Substitutions in a minibinder against NADH-quinone oxidoreductase subunit C

The target is bacterial NADH-quinone oxidoreductase subunit C: MAKVIDRQALVGELNKKFGDCAEIFEDNTNQSIKVKPDKLVEVMLELRDNPDYDFKVLMNLSSVDYPENFTVVYHLNSLTHLHKLTVKVELDKANPQVPSITSVWNAANVQEREVYDLMGIVFTGHPNLKRILLADDFVGHPLRKDFKMQA

Starting binder: NPDVDAFIRQVEILVWIIVQKYKARKAAADDDDMEDIEELGRQSLRQQRKAAKVLDEVKKIKDPLAIIAKLDKMRAELSAFLRNVLDQPSPHN

Predicted starting complex, target first:
Amino acid sequence: MAKVIDRQALVGELNKKFGDCAEIFEDNTNQSIKVKPDKLVEVMLELRDNPDYDFKVLMNLSSVDYPENFTVVYHLNSLTHLHKLTVKVELDKANPQVPSITSVWNAANVQEREVYDLMGIVFTGHPNLKRILLADDFVGHPLRKDFKMQA
Amino acid sequence: NPDVDAFIRQVEILVWIIVQKYKARKAAADDDDMEDIEELGRQSLRQQRKAAKVLDEVKKIKDPLAIIAKLDKMRAELSAFLRNVLDQPSPHN
Repeated sequence: MAKVIDRQALVGELNKKFGDCAEIFEDNTNQSIKVKPDKLVEVMLELRDNPDYDFKVLMNLSSVDYPENFTVVYHLNSLTHLHKLTVKVELDKANPQVPSITSVWNAANVQEREVYDLMGIVFTGHPNLKRILLADDFVGHPLRKDFKMQA
Repeated sequence: NPDVDAFIRQVEILVWIIVQKYKARKAAADDDDMEDIEELGRQSLRQQRKAAKVLDEVKKIKDPLAIIAKLDKMRAELSAFLRNVLDQPSPHN
């Protein structure tokens, strides 16, 4: 399919270049990979800058509260190759930290703040990481499954 | 699909925040602000209705990536409304 990247080849090249940093993530989309947090910025720069990949567009950035982890989800688009890629980063719920990708795409700035605000994931190196939707003194992170919304 | 569920929850949370912030603005308003507060209420209600329609529409879509794209568009609109309208100081400030 023209819009589906060869994930096996991609993961192979990333692991060759950066060490064991990536693996195929099996979900219903056939376009997801998982990347280690400590290799994320290097991988994202490669995905953006290598002409074979050319992912110039960060479409969105979100997060999921799984039973075993928090996961940050990055949806990328290459308009030149007409393919999409989902990058997932699994984080320990006890210390949910991931490097900021604002150095890779400026579009990440506000969305990282939204995820920090709603899920409590810390984006290390973000230039202004503070709440953007909820008040500074709000207690909790409403996107987490254990949060109870009050009327 | 957990990714879809996460986007649904994010839209629902943004609507909840809109309601809370509008209530706070209304409670803090004086008589000079009431026309502005009424317009803000209409804008807030339009956002709530639009979000409800999108949440209903995605129930008919089978492709998870198509669902996520539609929900993300709504999320971005709700977030922009919160940041650019509800969080702005009153014109009388």

All structures here are computed, and every effect on binding is a prediction drawn from them, not a measurement.

1. Q: In the starting design, the initial reference, binder Asp3 forms a salt bridge with target Lys88, hydrogen-bonds to Tyr66 and lies near the like-charged Asp27. Binder Arg75 pairs with target Glu114. What do p.Asp3Arg and p.Arg75Asp do?

A: They are expected to hurt greatly, and the binder cannot be placed reliably. Both salt bridges probably turn into repulsions, though neither substitution is tested alone.

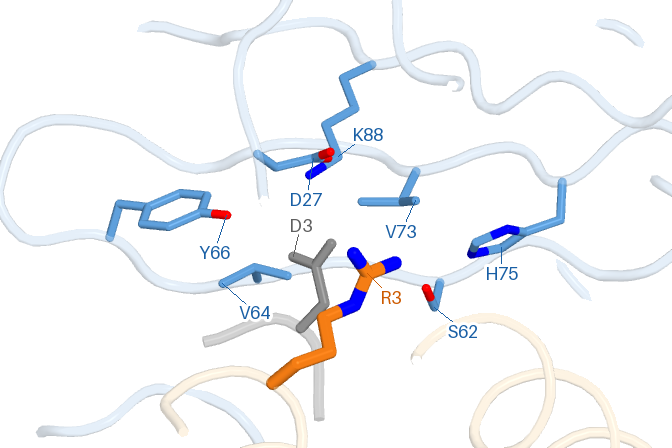
Binder p.Asp3Arg, overlaid on the reference pose near target Asp27, Tyr66 and Lys88, with the old side chain gray, the new one orange and target residues blue. Only one of the repeated predictions is pictured each time, with dashes for its possible hydrogen bonds; the discussion ignores those that don't recur across predictions.

2. Q: Arg9, on binder helix 1, hydrogen-bonds to the target's loop backbone at Pro142, Leu143, Arg144 and Phe147, and rests against Leu143. How does p.Arg9Ile fare?

A: This substitution is expected to hurt. Isoleucine still meets Leu143, but its side chain cannot donate hydrogen bonds, so losing the hold on that backbone is the likely cost.

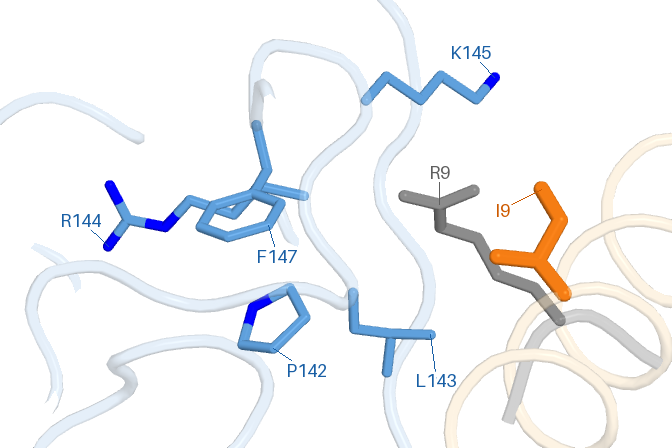
Binder p.Arg9Ile beside target Pro142, Leu143, Arg144 and Phe147.

3. Q: Binder Pro2 touches target Tyr66, while Leu65, on binder helix 3, lies against target Thr29 and Gln31. What follows from p.Pro2Met with p.Leu65Asn?

A: The pair is expected to hurt. Met2 keeps the Tyr66 contact, and Asn65 bonds to the Thr29 backbone but leaves Gln31. Elsewhere, binder Phe7 and Gln10 change partners, and binder Leu14 loses target Leu133. Helix 1 may sit less well, through either substitution.

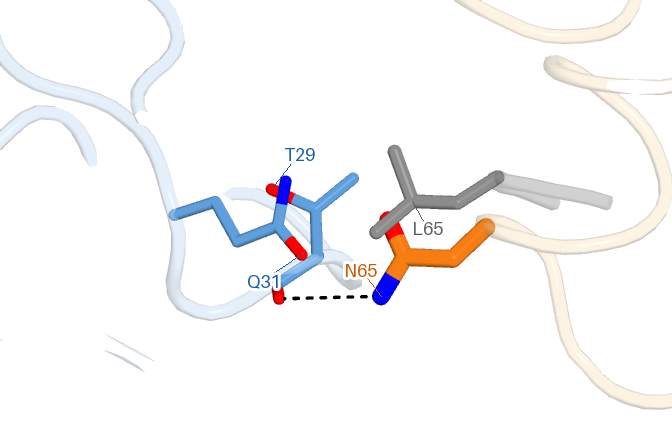
Binder p.Leu65Asn with target Thr29 and Gln31.

4. Q: Binder Ala6 sits against Val64 on a target strand. What is the effect of p.Ala6Tyr?

A: It is expected to hurt badly. The ring contacts target Ser63 and Met119 instead, and binder Gln10 shifts from target Leu118 to Leu143. A space that suits a methyl group probably cannot take tyrosine without disturbing the fit.

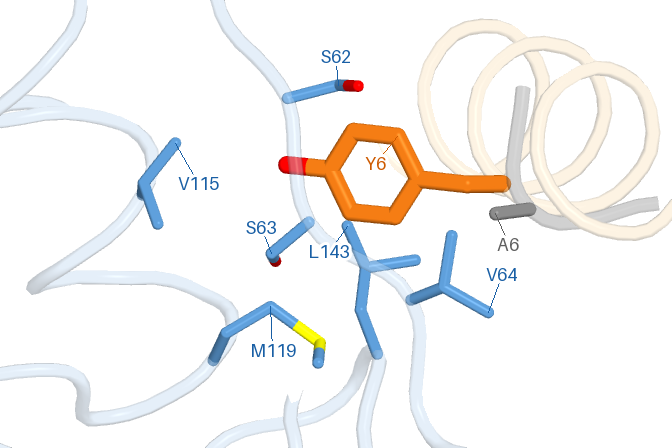
Binder p.Ala6Tyr among target Ser63, Val64 and Met119.

5. Q: Binder Trp16 lies against target Phe138 and Met149 and bonds to the Gln150 backbone; binder Leu65 touches target Thr29 and Gln31. What about p.Trp16Asn with p.Leu65Thr?

A: Together they are expected to hurt severely, and no dependable bound arrangement emerges. Losing the broad indole surface is a plausible cause, but the trial cannot separate this from the change at binder position 65.

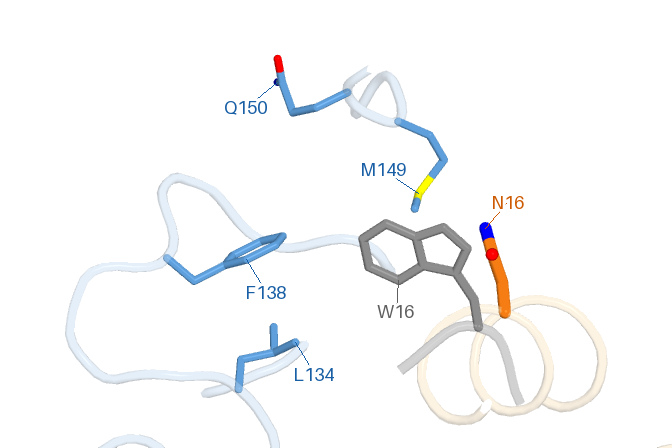
Binder p.Trp16Asn near target Phe138, Met149 and Gln150.

6. Q: Leu82, on binder helix 3, contacts Leu133 in a target loop. Does p.Leu82Ile make a difference?

A: Yes, it is expected to help, and this variant becomes the reference. Ile82 touches the same leucine, so the contacts do not explain the gain. Branching closer to the backbone may give a snugger hydrophobic fit.

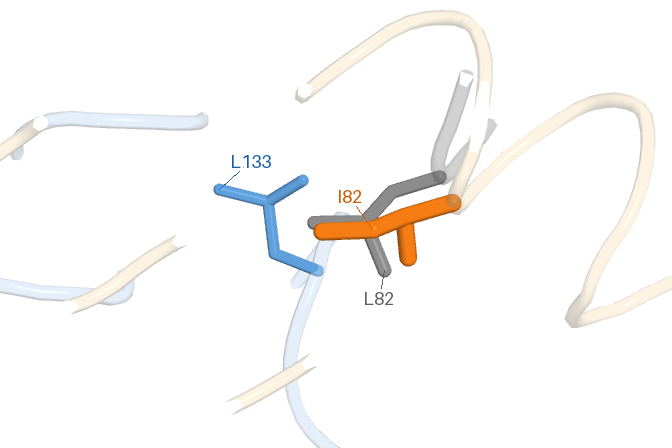
Binder p.Leu82Ile beside target Leu133.

7. Q: Binder Leu65 meets target Thr29 and Gln31, and binder Arg75 has its salt bridge to target Glu114. How do p.Leu65Lys and p.Arg75Asn compare with the reference?

A: They are expected to hurt by a wide margin. Lys65 keeps the same partners, but Asn75 makes no lasting contact, and binder Leu14 loses target Leu133. Removing the long, positive side chain near Glu114 seems the likelier cause, although Lys65 may contribute.

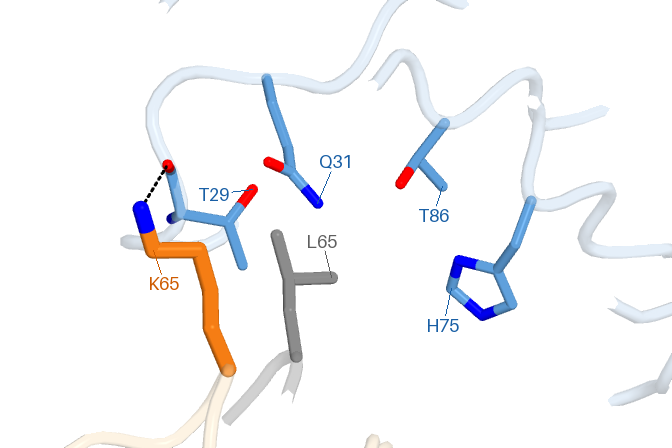
Binder p.Leu65Lys with target Thr29 and Gln31.

8. Q: Binder Asp3 pairs with target Lys88 and bonds to Tyr66, while binder Arg75 pairs with target Glu114. What happens with p.Asp3Tyr and p.Arg75Gln?

A: The combination is expected to hurt greatly. Tyr3 lies against target Val64, Val73 and Lys88, and Gln75 only grazes target Asn60. The added aromatic packing apparently cannot make up for removing both charges.

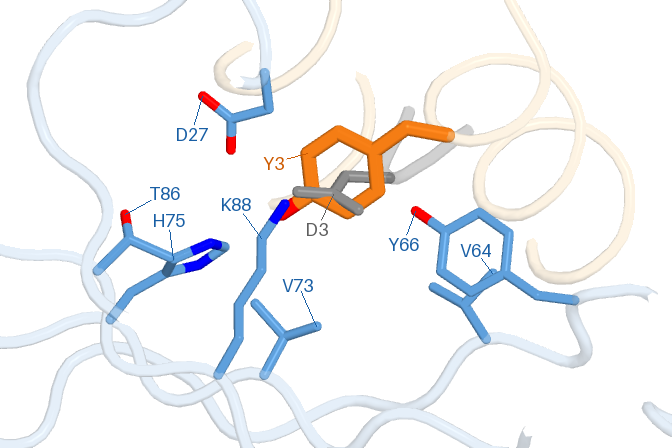
Binder p.Asp3Tyr among target Val64, Val73 and Lys88.

9. Q: Ile17, on binder helix 1, rests on target Leu134. What does p.Ile17Asn do?

A: Even alone, it is expected to hurt badly. Asn17 gains a hydrogen bond to the target's Leu133 backbone but gives up Leu134. Burying an amide costs its interactions with water, and the new bond probably repays neither that nor the lost packing.

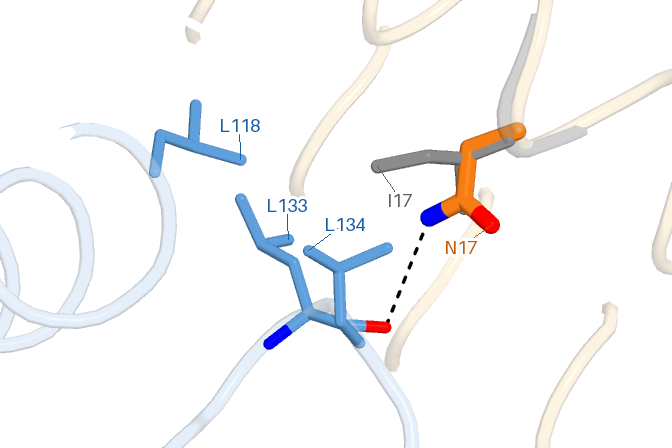
Binder p.Ile17Asn near target Leu118, Leu133 and Leu134.

10. Q: Binder Phe7 and Asp72 face a target strand, touching Ser62 and Asn60 respectively. What comes of p.Phe7Asn with p.Asp72Ser?

A: These are expected to help, and both enter the reference. Asn7 hydrogen-bonds to target Asn60 and Ser62, and Ser72 to Asn60 and the Met59 backbone. Small, neutral polar groups seem to suit this strand, even though binder Asp3 and Trp16 lose their bonds to target Tyr66 and Gln150. This trial cannot divide the credit.

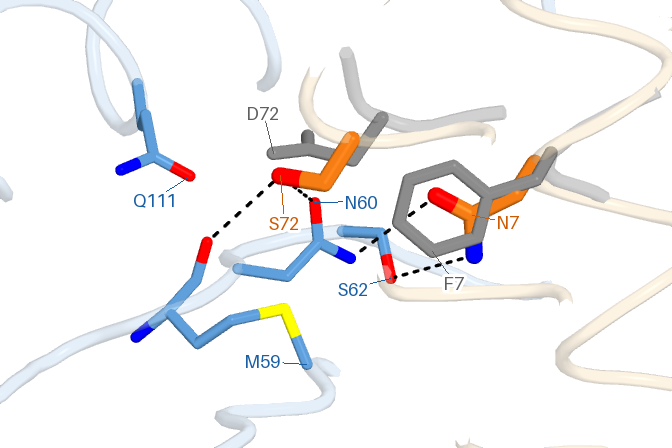
Binder p.Asp72Ser and p.Phe7Asn with target Met59, Asn60 and Ser62.

11. Q: Binder Gln10 now touches target Leu118 and Leu143. How does the shortening in p.Gln10Asn play out?

A: Predicted binding is about the same, so the reference stays. Asn10 reaches only Leu143. Binder Trp16 regains its bond to target Gln150, while binder Arg75 loses its salt bridge to target Glu114, and these changes may offset each other.

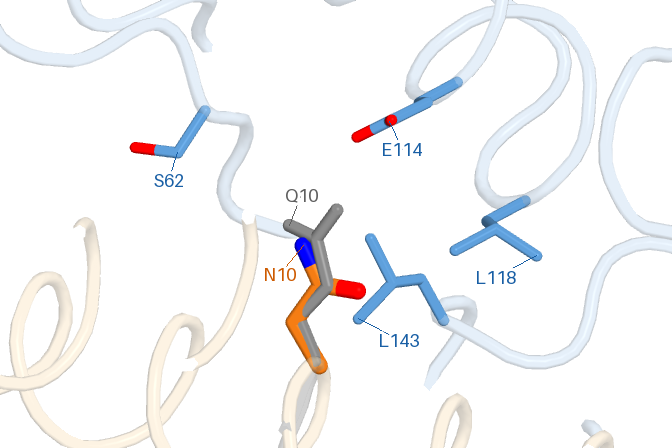
Binder p.Gln10Asn near target Glu114, Leu118 and Leu143.

12. Q: Binder Asp3 touches target Val73 and pairs with Lys88, close to Asp27. Binder Ser72 bonds to target Asn60 and the Met59 backbone. What do p.Asp3Asn and p.Ser72Asp bring?

A: They are expected to hurt. Asn3 trades the salt bridge for hydrogen bonds to target Ser62 and His75. Asp72 keeps the Asn60 bond but not the Met59 one, and binder Arg75 loses bonds to target Asn60 and Leu61. These losses probably outweigh any relief of repulsion from Asp27.

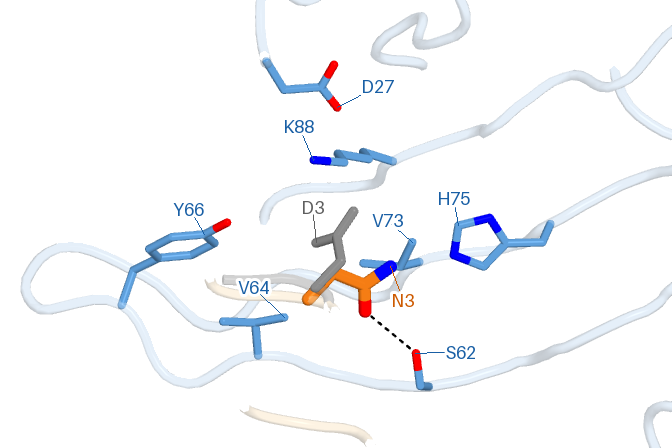
Binder p.Asp3Asn among target Asp27, Ser62, His75 and Lys88.

13. Q: Binder Asn7 bonds to target Asn60 and Ser62, and binder Ile17 contacts target Leu134. Where do p.Asn7Ser and p.Ile17Leu lead?

A: The pair is expected to hurt. Ser7 has no stable partner, while Leu17 touches target Leu133 and Leu134. Binder Ile13 and Trp16 lose target Leu118 and Phe138 respectively. Serine may be too short, leucine may displace its neighbors, or both.

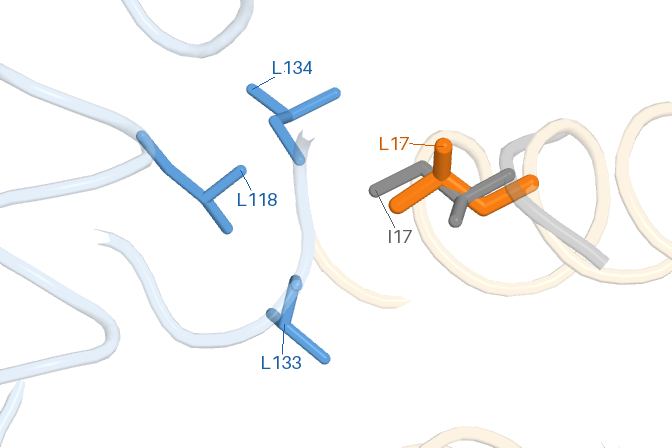
Binder p.Ile17Leu with target Leu118, Leu133 and Leu134.

14. Q: Binder Gln10 and Ile13 both touch target Leu118 and Leu143, and Ile13 also meets target Pro142. What results from p.Gln10Met with p.Ile13Val?

A: Together they are expected to help, and the reference takes both. Met10 keeps both leucines, while Val13 exchanges Leu143 for target Met149. Binder Trp16 adds target Phe147 and the Gln150 bond, though binder Asn7 loses target Ser62. Methionine plausibly suits the nonpolar patch better, and valine may let the loop settle closer; neither is tested alone.

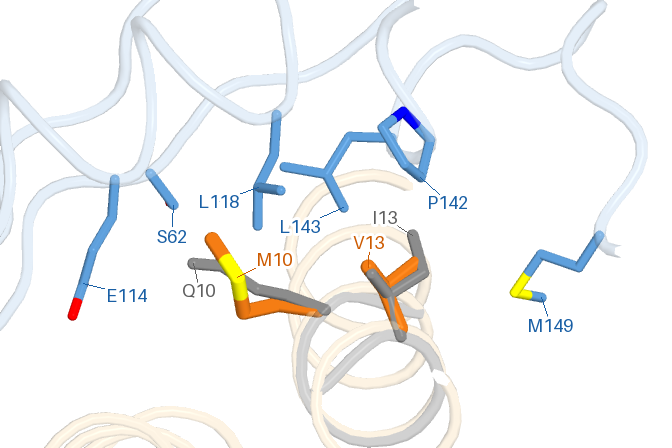
Binder p.Ile13Val and p.Gln10Met among target Leu118, Pro142, Leu143 and Met149.

15. Q: Binder Leu65 touches target Gln31. Binder Arg75 pairs with target Glu114 and bonds to Asn60 and the Leu61 backbone. How do p.Leu65Ile and p.Arg75Lys fare?

A: Little change is expected, and neither is kept. Ile65 only brushes the target. Lys75 retains the hydrogen bonds and adds target Gln111, without the salt bridge. A long, positive hydrogen-bond donor may therefore matter more than that particular pairing.

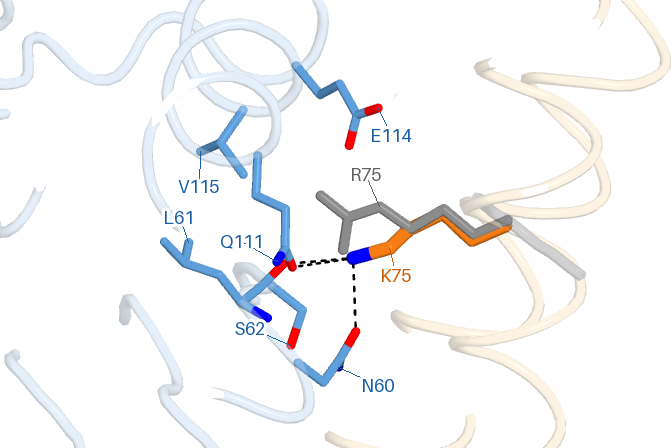
Binder p.Arg75Lys near target Asn60, Leu61, Gln111 and Glu114.

16. Q: With binder Leu65 still against target Gln31, what does p.Leu65Met do alone?

A: It is expected to be roughly neutral, and leucine stays. Met65 contacts target His75 instead, suggesting that this site accepts different hydrophobic shapes.

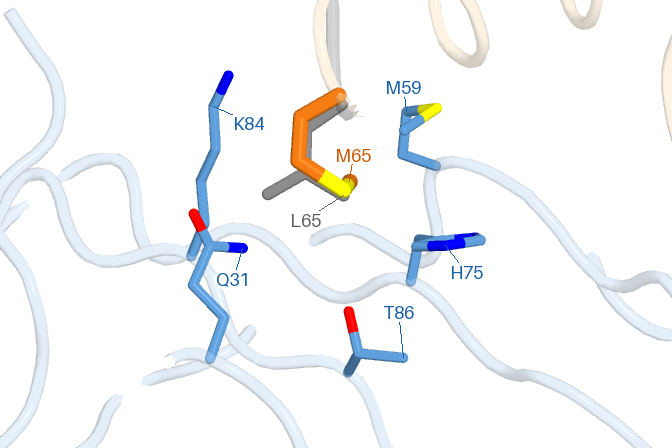
Binder p.Leu65Met with target Gln31 and His75.

17. Q: Binder Asn7 bonds to target Asn60, and binder Arg9 to the target backbone at Pro142, Leu143, Arg144 and Phe147. What about p.Asn7His with p.Arg9Gln?

A: These substitutions are expected to hurt. His7 preserves the Asn60 bond, but Gln9 holds only Leu143, and binder Ile68, Ala69 and Ser72 lose contacts at target Met59 and Asn60. A weaker hold on the loop would agree with trial 2, although histidine could also disturb helix 3.

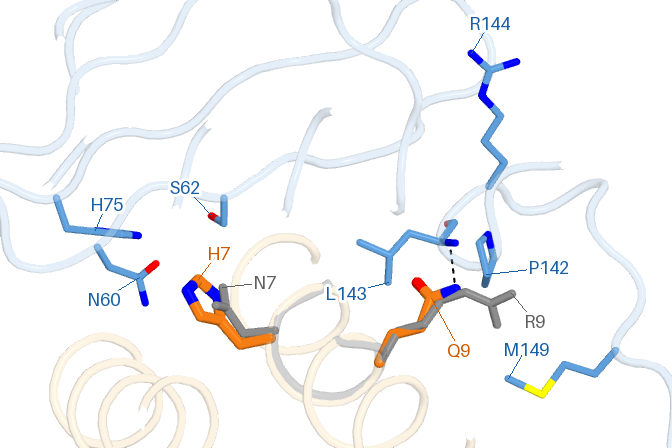
Binder p.Arg9Gln and p.Asn7His near target Asn60, Pro142, Leu143 and Arg144.

The best design comes from trial 14 and carries p.Phe7Asn, p.Gln10Met, p.Ile13Val, p.Asp72Ser and p.Leu82Ile. Together these are expected to help greatly relative to the start, and the interface is predicted with confidence.

Final binder: NPDVDANIRMVEVLVWIIVQKYKARKAAADDDDMEDIEELGRQSLRQQRKAAKVLDEVKKIKDPLAIIAKLSKMRAELSAFIRNVLDQPSPHN

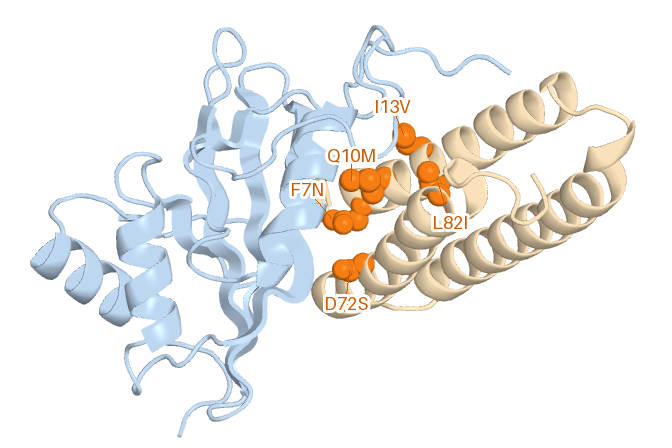
The whole final complex, with the target pale blue, the binder pale orange and side chains that differ from the start as orange spheres.

Against this target, the predictions favor a hydrophobic face on binder helix 1: a small Ala6, then Met10, Val13, Leu14, Trp16 and Ile17, joined by Ile82 from helix 3. These cover target Val64, Leu118 and the nonpolar loop residues from Leu133 to Met149. Binder position 65 tolerates several hydrophobic side chains.

The favored polar residues are binder Arg9 for the target's loop backbone, Asp3 opposite target Lys88, and arginine or lysine at binder position 75 near target Glu114. The neutral binder pair Asn7 and Ser72 suits the strand around target Asn60. The predictions argue against a large ring at binder position 6, a polar residue at 17 and replacing Arg9. On the less direct evidence of paired substitutions, they also disfavor losing Trp16 and removing or reversing the charges at binder positions 3 and 75.